# A nanobody against the Francisellaceae arginine repressor

The starting design was a nanobody with this sequence: EVKLVESGGGLVQPGGSLRLSCAASGRTDGIYFIGWYRQTPGKQRDLVAGIFSNGRTRYGDSVKGRFTISRDNTKNTVYLQMNSLKPEDTAVYYCAAILFYDGTGDLSVYWGQGTQVTVSS

Its target was the arginine repressor from Francisellaceae: MSNQDIEYDLQQLILSKEFSSQNDMCNILYQLGYKVSQSKVNRLLKKVGAIKVKNSKGILVYKIPNEPAPPMITDNIGSLITSIKANEVMVTIETAPGSAQLIARVLDYNKKSFEIIGIVAGDDTLFISPSSIKNINKLQKNIENFLLSK

Structure prediction before any mutation:
Amino acid sequence: MSNQDIEYDLQQLILSKEFSSQNDMCNILYQLGYKVSQSKVNRLLKKVGAIKVKNSKGILVYKIPNEPAPPMITDNIGSLITSIKANEVMVTIETAPGSAQLIARVLDYNKKSFEIIGIVAGDDTLFISPSSIKNINKLQKNIENFLLSK
Amino acid sequence: EVKLVESGGGLVQPGGSLRLSCAASGRTDGIYFIGWYRQTPGKQRDLVAGIFSNGRTRYGDSVKGRFTISRDNTKNTVYLQMNSLKPEDTAVYYCAAILFYDGTGDLSVYWGQGTQVTVSS
């Protein structure tokens, strides 16, 4: 039984569900055929880089950070944006050349707060997929308030 | 919820082969791991073989090289090919699926009813 297999499965479980308990993770790993103690799970959590953070309900849950610290929002990040528009299904942002990826990273770090499920960025354009199309106008306004105000 | 129906059990001579089938129905889109477990008297159910949603497999040590798990995604069915059967493989075999539906933290495990496999002369 490989430590790489246990680590992979633990990562996938943490990415799929919010866990507040190591015992719950032990139980799932047991069902997958692993026989591991809570102390082994604690070591695996450290090895995969899991940390405890508060979720939207205020509960401490395990997360694996998906990137380093977000880029700092500089003064006048809004000056890099040439338009923000929405149709029935997504929000499109046009930016100064080379700036779309920076703005996408800032929005991606705040993805849960904005109810965004995905962002695709090119050189000067990004597309934002909302969690619900019924929220599209609200999403557009929230993005405008975040990016264009100080 | 998921419903699991096993088939293919029966009586076979040592050295023989059987193929178990587990048909999954209902909310199957969330299955992370599905596989076969068996229970010997006085012991808990042990993993025999399982397959992950990404196609990776796991086998119990006593069945490696003899048993093969496979999946037909178009039929939502998992198969266990059991070759070179031994009397110690005699057990009730259960299909089980592990699913994640929401962020409650509860493990969703669904079990089939079990199918008897008997290896005897």

The nanobody sat against helices near the target's N-terminus. Its Tyr32 and Phe33 in CDR1, Phe52 in CDR2 and Ile98 in CDR3 gathered around the target's Leu32. CDR2 also reached the target's Asp9, CDR3 extended toward its Lys17, and the framework met the stretch from its Tyr30 to Gly33. Numbering runs sequentially along each chain, not by an antibody scheme.

Every structure and outcome here reflects a model's prediction of the interface, and nothing was measured in a laboratory. Each mutant was made from, and compared with, the best design so far, which we will call the template.

## CDR1 and CDR2 around the target's Leu32

We begin in CDR1 with F33Y, which made predicted affinity fall sharply. The binder's Phe33 had rested against the target's Leu32, and with tyrosine there the model could not place the nanobody with confidence. The only addition was a hydroxyl, which suggests that a polar group was poorly accommodated beside that leucine.

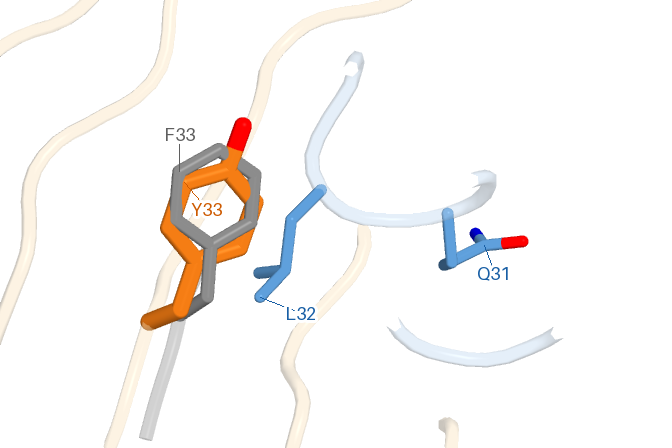
F33Y beside the target's Gln31 and Leu32, with the old side chain in gray, the new one in orange and target residues in blue. The close-ups each come from a single predicted structure, whose polar contacts are dashed; the description keeps to bonds found in a majority of the models.

R58K, in CDR2, ranked better and became the template. Arginine had hydrogen-bonded to the target's Tyr34 and to the backbone of its Leu32 and Gly33. Lysine instead lay against the target's Met1, Leu32 and Gly33, while the binder's Leu107 gained contact with the target's Lys17. The slimmer side chain may have fitted well enough to outweigh the lost bonds.

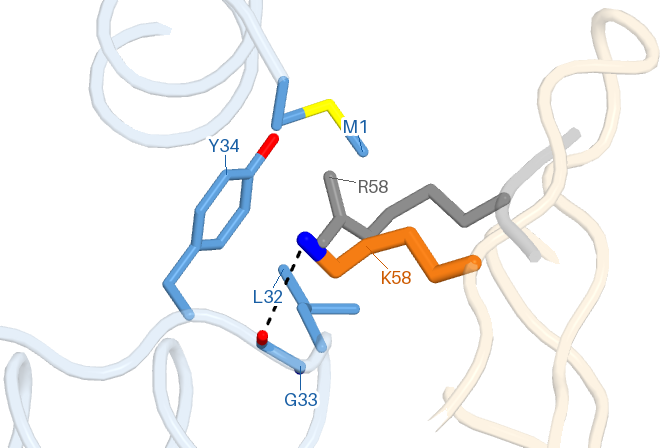
R58K with the target's Met1, Leu32, Gly33 and Tyr34.

With F33N and F52L together, computed binding went far down. Both phenylalanines had touched the target's Leu32, and Phe52 also met its Asp9, but the mutant had no reliable pose. Removing the rings probably uncovered the leucine, although neither mutation can be blamed alone.

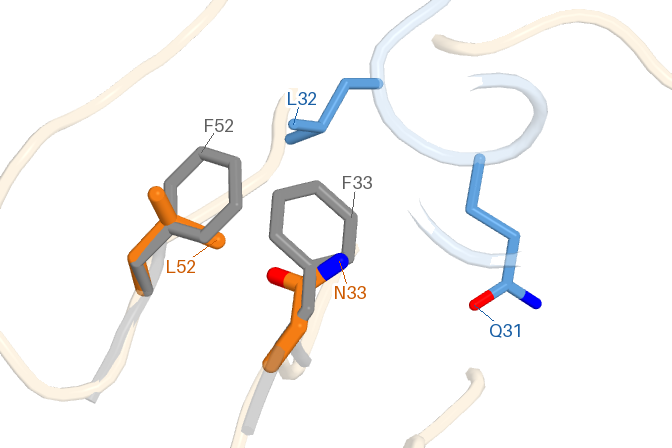
F33N and F52L near the target's Gln31 and Leu32, with the old binder laid onto the new pose.

Y32T, back in CDR1, ranked far worse. Tyrosine had hydrogen-bonded to the target's Asp9 and leaned on its Gln12, whereas threonine touched its Lys17 in a shifted pose. The binder's Lys58 gained a salt bridge to the target's Asp9, but that apparently could not make up for losing the long aromatic side chain.

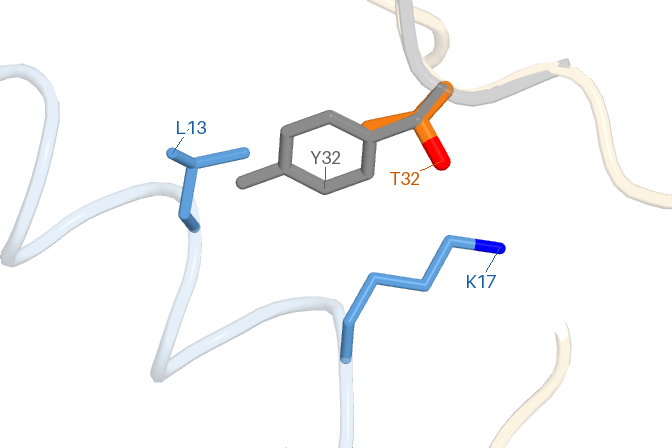
Y32T, overlaid in the new pose, with the target's Leu13 and Lys17.

## The CDR3 loop and the CDR2 edge

T104V, in CDR3, left predicted affinity about where it was. Threonine had made no lasting contact; valine reached the target's Glu18, and the backbone of the binder's Gly105 hydrogen-bonded to the target's Lys17. These additions brought no clear advantage, so the template kept its threonine.

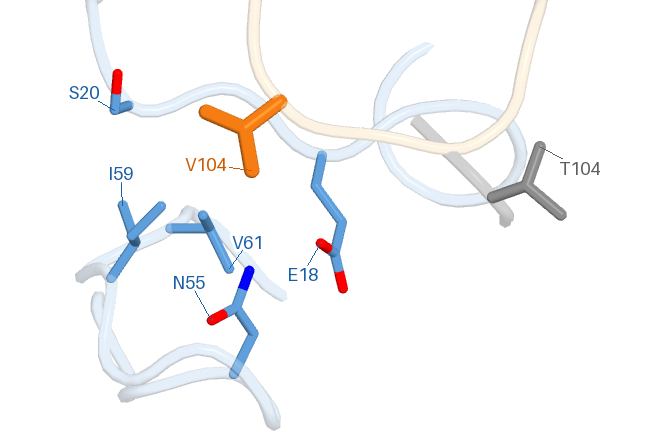
T104V, overlaid in the new pose, with the target's Glu18, Ser20, Asn55, Ile59 and Val61.

Nearby, D106T made little difference to computed binding and was not kept. Aspartate had formed a backbone-to-backbone hydrogen bond with the target's Ser16, while threonine found no consistent partner. Neither that bond nor the negative charge seemed essential.

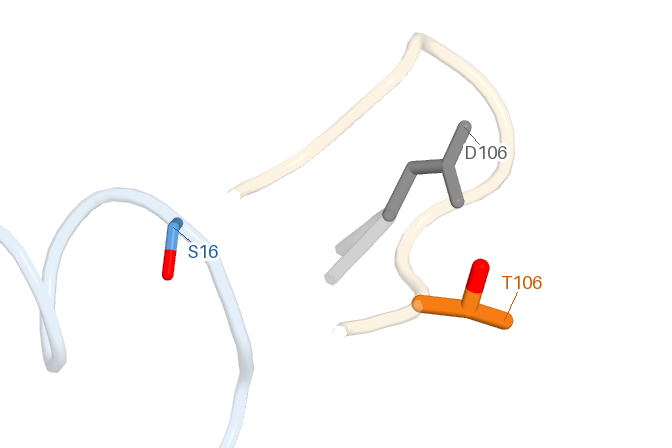
D106T beside the target's Ser16.

The mutant combining F52M in CDR2 with G103W in CDR3 was less likely to bind, by the model. Methionine preserved the contact with the target's Leu32 but lost the one with its Asp9. Glycine had only grazed the target's Leu15, and tryptophan merely brushed its Ser113 and Glu115. The large new ring thus found little to hold, though either mutation could have caused the decline.

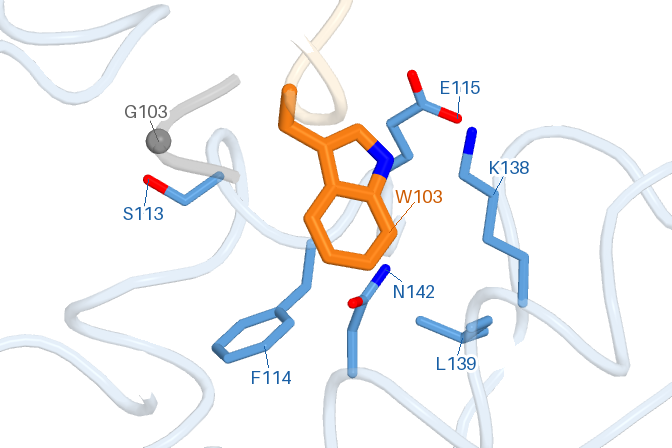
G103W, overlaid in the new pose, with target residues including Ser113, Phe114 and Glu115.

With R56H in CDR2, the modelled interface deteriorated badly. Arginine had formed a salt bridge with the target's Asp9, and histidine left the nanobody's placement uncertain. Being shorter and mostly uncharged at neutral pH, histidine probably could not sustain that pairing.

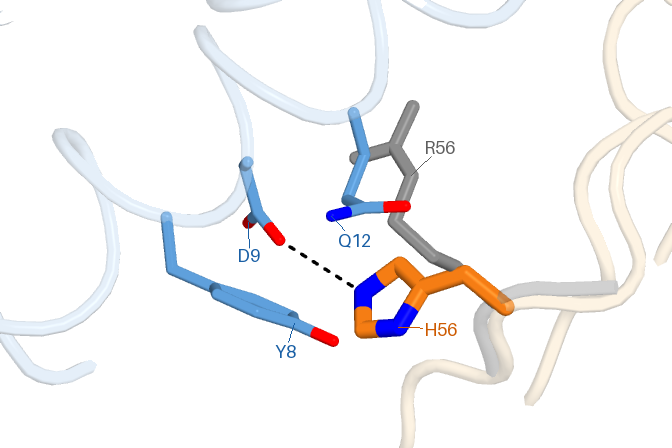
R56H, overlaid in the new pose, with the target's Tyr8, Asp9 and Gln12.

Predicted affinity rose with D106G, which joined R58K in the template. The backbone hydrogen bond to the target's Ser16 gave way to a glancing touch, so the contacts do not explain the gain. Since threonine had removed the same charge without benefit, glycine's greater backbone freedom is a plausible reason.

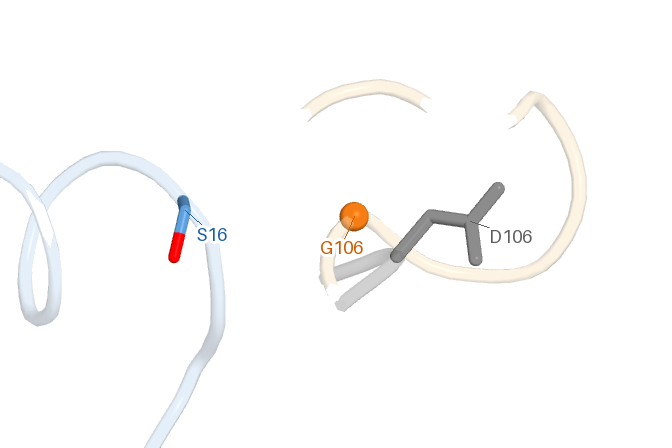
D106G, overlaid in the new pose, beside the target's Ser16.

T104V was then made on this new template, and it ranked worse. Neither threonine nor valine held a steady contact with the target, and the pose shifted, leaving no clear explanation. Notice that the same mutation had been neutral before D106G: its effect depended on the surrounding loop.

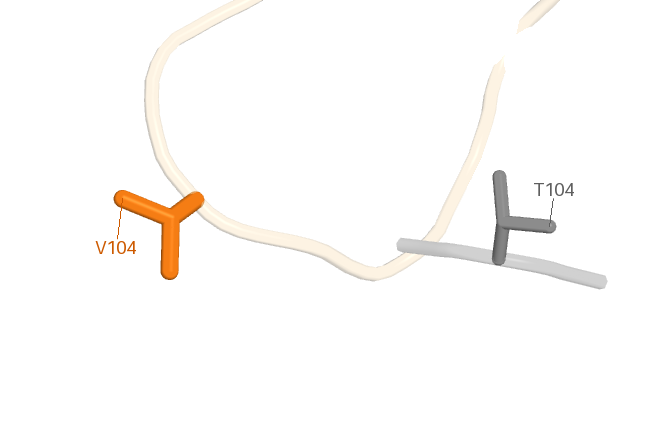
T104V, overlaid in the new pose, with no target residue near enough to draw.

## The CDR1 rim and the CDR3 face

G30N, in CDR1, ranked about level with the template and was set aside. Neither glycine nor asparagine engaged the target consistently, as one might expect of a position outside the interface. Elsewhere, the binder's Gly106 gained a backbone hydrogen bond with the target's Ser16, to no evident benefit.

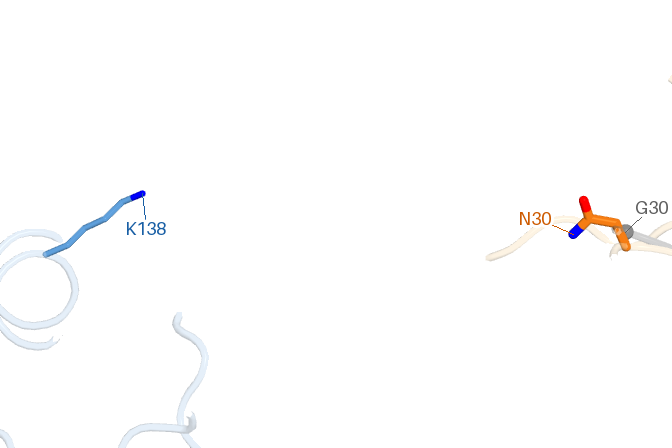
G30N with the target's Lys138.

Computed binding held roughly steady with F100L in CDR3, and the template stayed as it was. Phenylalanine had covered the target's Gln12, Leu13 and Ser16, and leucine still reached Gln12 and Ser16. A smaller hydrophobic side chain apparently sufficed against this helix.

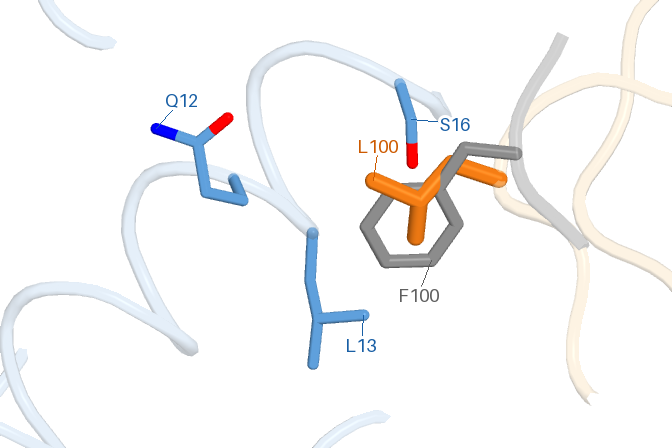
F100L against the target's Gln12, Leu13 and Ser16.

F100G paired with G106L sent predicted affinity steeply down. At position 100, the ring's packing was replaced by a backbone hydrogen bond to the target's Ser16; at 106, leucine lost even glycine's light touch on that serine. The pose also moved. Losing hydrophobic bulk at one position or flexibility at the other could each have mattered.

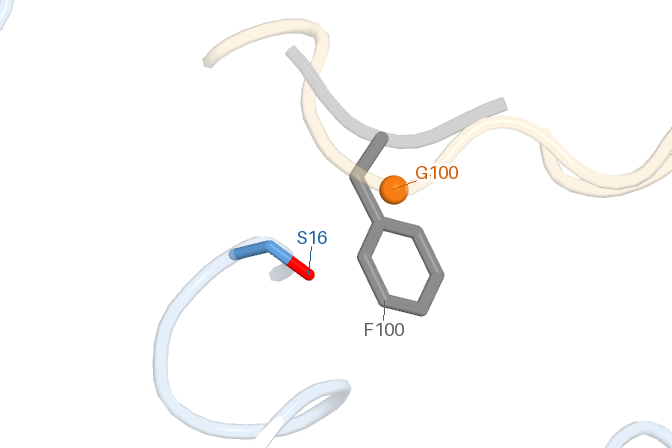
F100G, overlaid in the new pose, beside the target's Ser16.

With T104V and L107Y together, the modelled interface improved, and both entered the template. In a shifted pose, valine nestled among the target's Glu18, Phe19, Ser20, Ile59 and Val61, whereas threonine had lacked a stable partner. Position 107 moved from the target's Lys17 to its Asp24 and Ile28.

The rearrangement spread further. The binder's Asp46 gained a salt bridge to the target's Lys35, and its Tyr37 a hydrogen bond to the target's Gln31, while its Tyr32 left the target's Asp9 and Gln12 for Leu13. Because T104V alone had ranked worse on the same template, L107Y appears to have made the difference, either by itself or by helping valine find a seat.

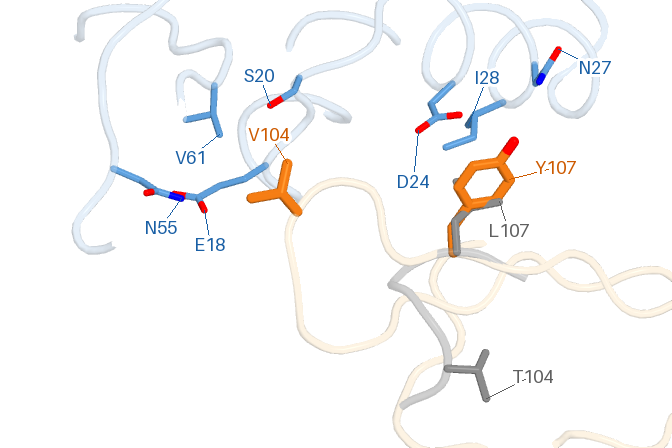
T104V and L107Y, overlaid in the new pose, with target residues including Glu18, Ser20, Asp24, Ile28 and Val61.

## The surface from the target's Gln31 to Tyr34

I98D, at the base of CDR3, brought computed binding down. Isoleucine had pressed against the target's Gln31; aspartate kept that contact, added a hydrogen bond to it and also touched the target's Leu32. But the pose shifted, undoing the recent gains at the binder's Tyr37 and Asp46. Placing a charge beside leucine probably cost more than the new bond returned.

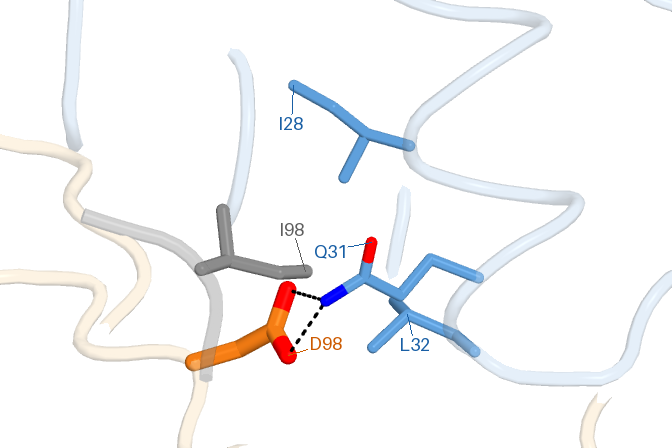
I98D with the target's Ile28, Gln31 and Leu32.

F33W with K58I ranked about the same as the template and was not carried forward. Tryptophan maintained phenylalanine's contact with the target's Leu32. In this template, lysine had a salt bridge to the target's Asp9 and hydrogen bonds to its Tyr34 and Leu32 backbone, yet isoleucine only skimmed those residues. Both mutations may have been tolerated, or a gain from one may have hidden a loss from the other.

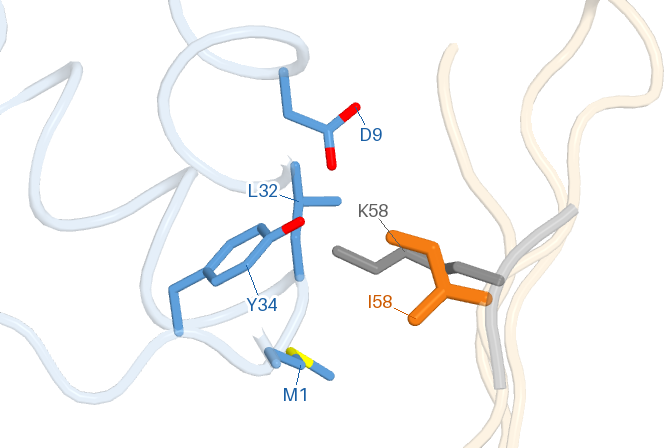
K58I with the target's Met1, Asp9, Leu32 and Tyr34.

## The interface as a whole

The best design of the series carried R58K, T104V, D106G and L107Y. It ranked far better than the start, and its interface was predicted with confidence.

Its sequence was: EVKLVESGGGLVQPGGSLRLSCAASGRTDGIYFIGWYRQTPGKQRDLVAGIFSNGRTKYGDSVKGRFTISRDNTKNTVYLQMNSLKPEDTAVYYCAAILFYDGVGGYSVYWGQGTQVTVSS

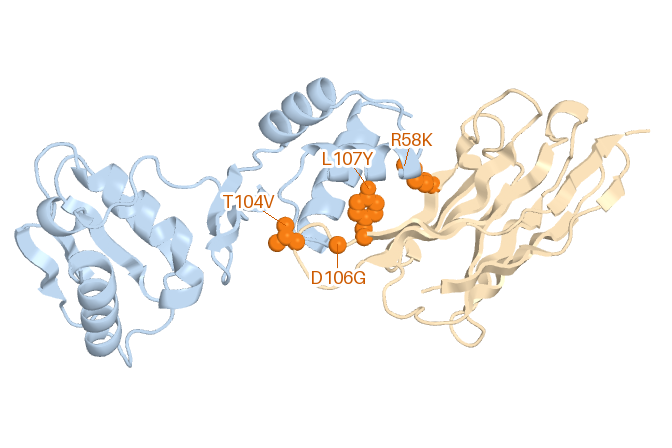
The whole final complex, with the target in pale blue, the binder in pale orange and side chains that differ from the start as orange spheres.

So what did this target want from a binder? The predictions favored a nonpolar surround for the target's Leu32 and neighbouring Gln31, supplied by the binder's Phe33, Phe52 and Ile98. They preferred tyrosine to threonine at binder position 32, and a long, positive arginine at 56 facing the target's Asp9. Lysine outranked arginine at 58, although a charge there was not shown to be essential. The framework's Tyr37, Gln44 and Asp46 added polar contacts but were never varied.

In CDR3, the predictions favored a hydrophobic side chain at 100, either phenylalanine or leucine, and glycine at 106. They also favored tyrosine at 107 together with valine at 104, a pair that reached from a target helix to the neighbouring strands.

What they argued against was added polarity at binder position 33, a negative charge at 98, shortening the side chains at 32 or 56, and stripping position 100 while enlarging 106. Extra hydrogen bonds were an unreliable guide to predicted affinity, and each side chain had to be judged alongside its neighbours.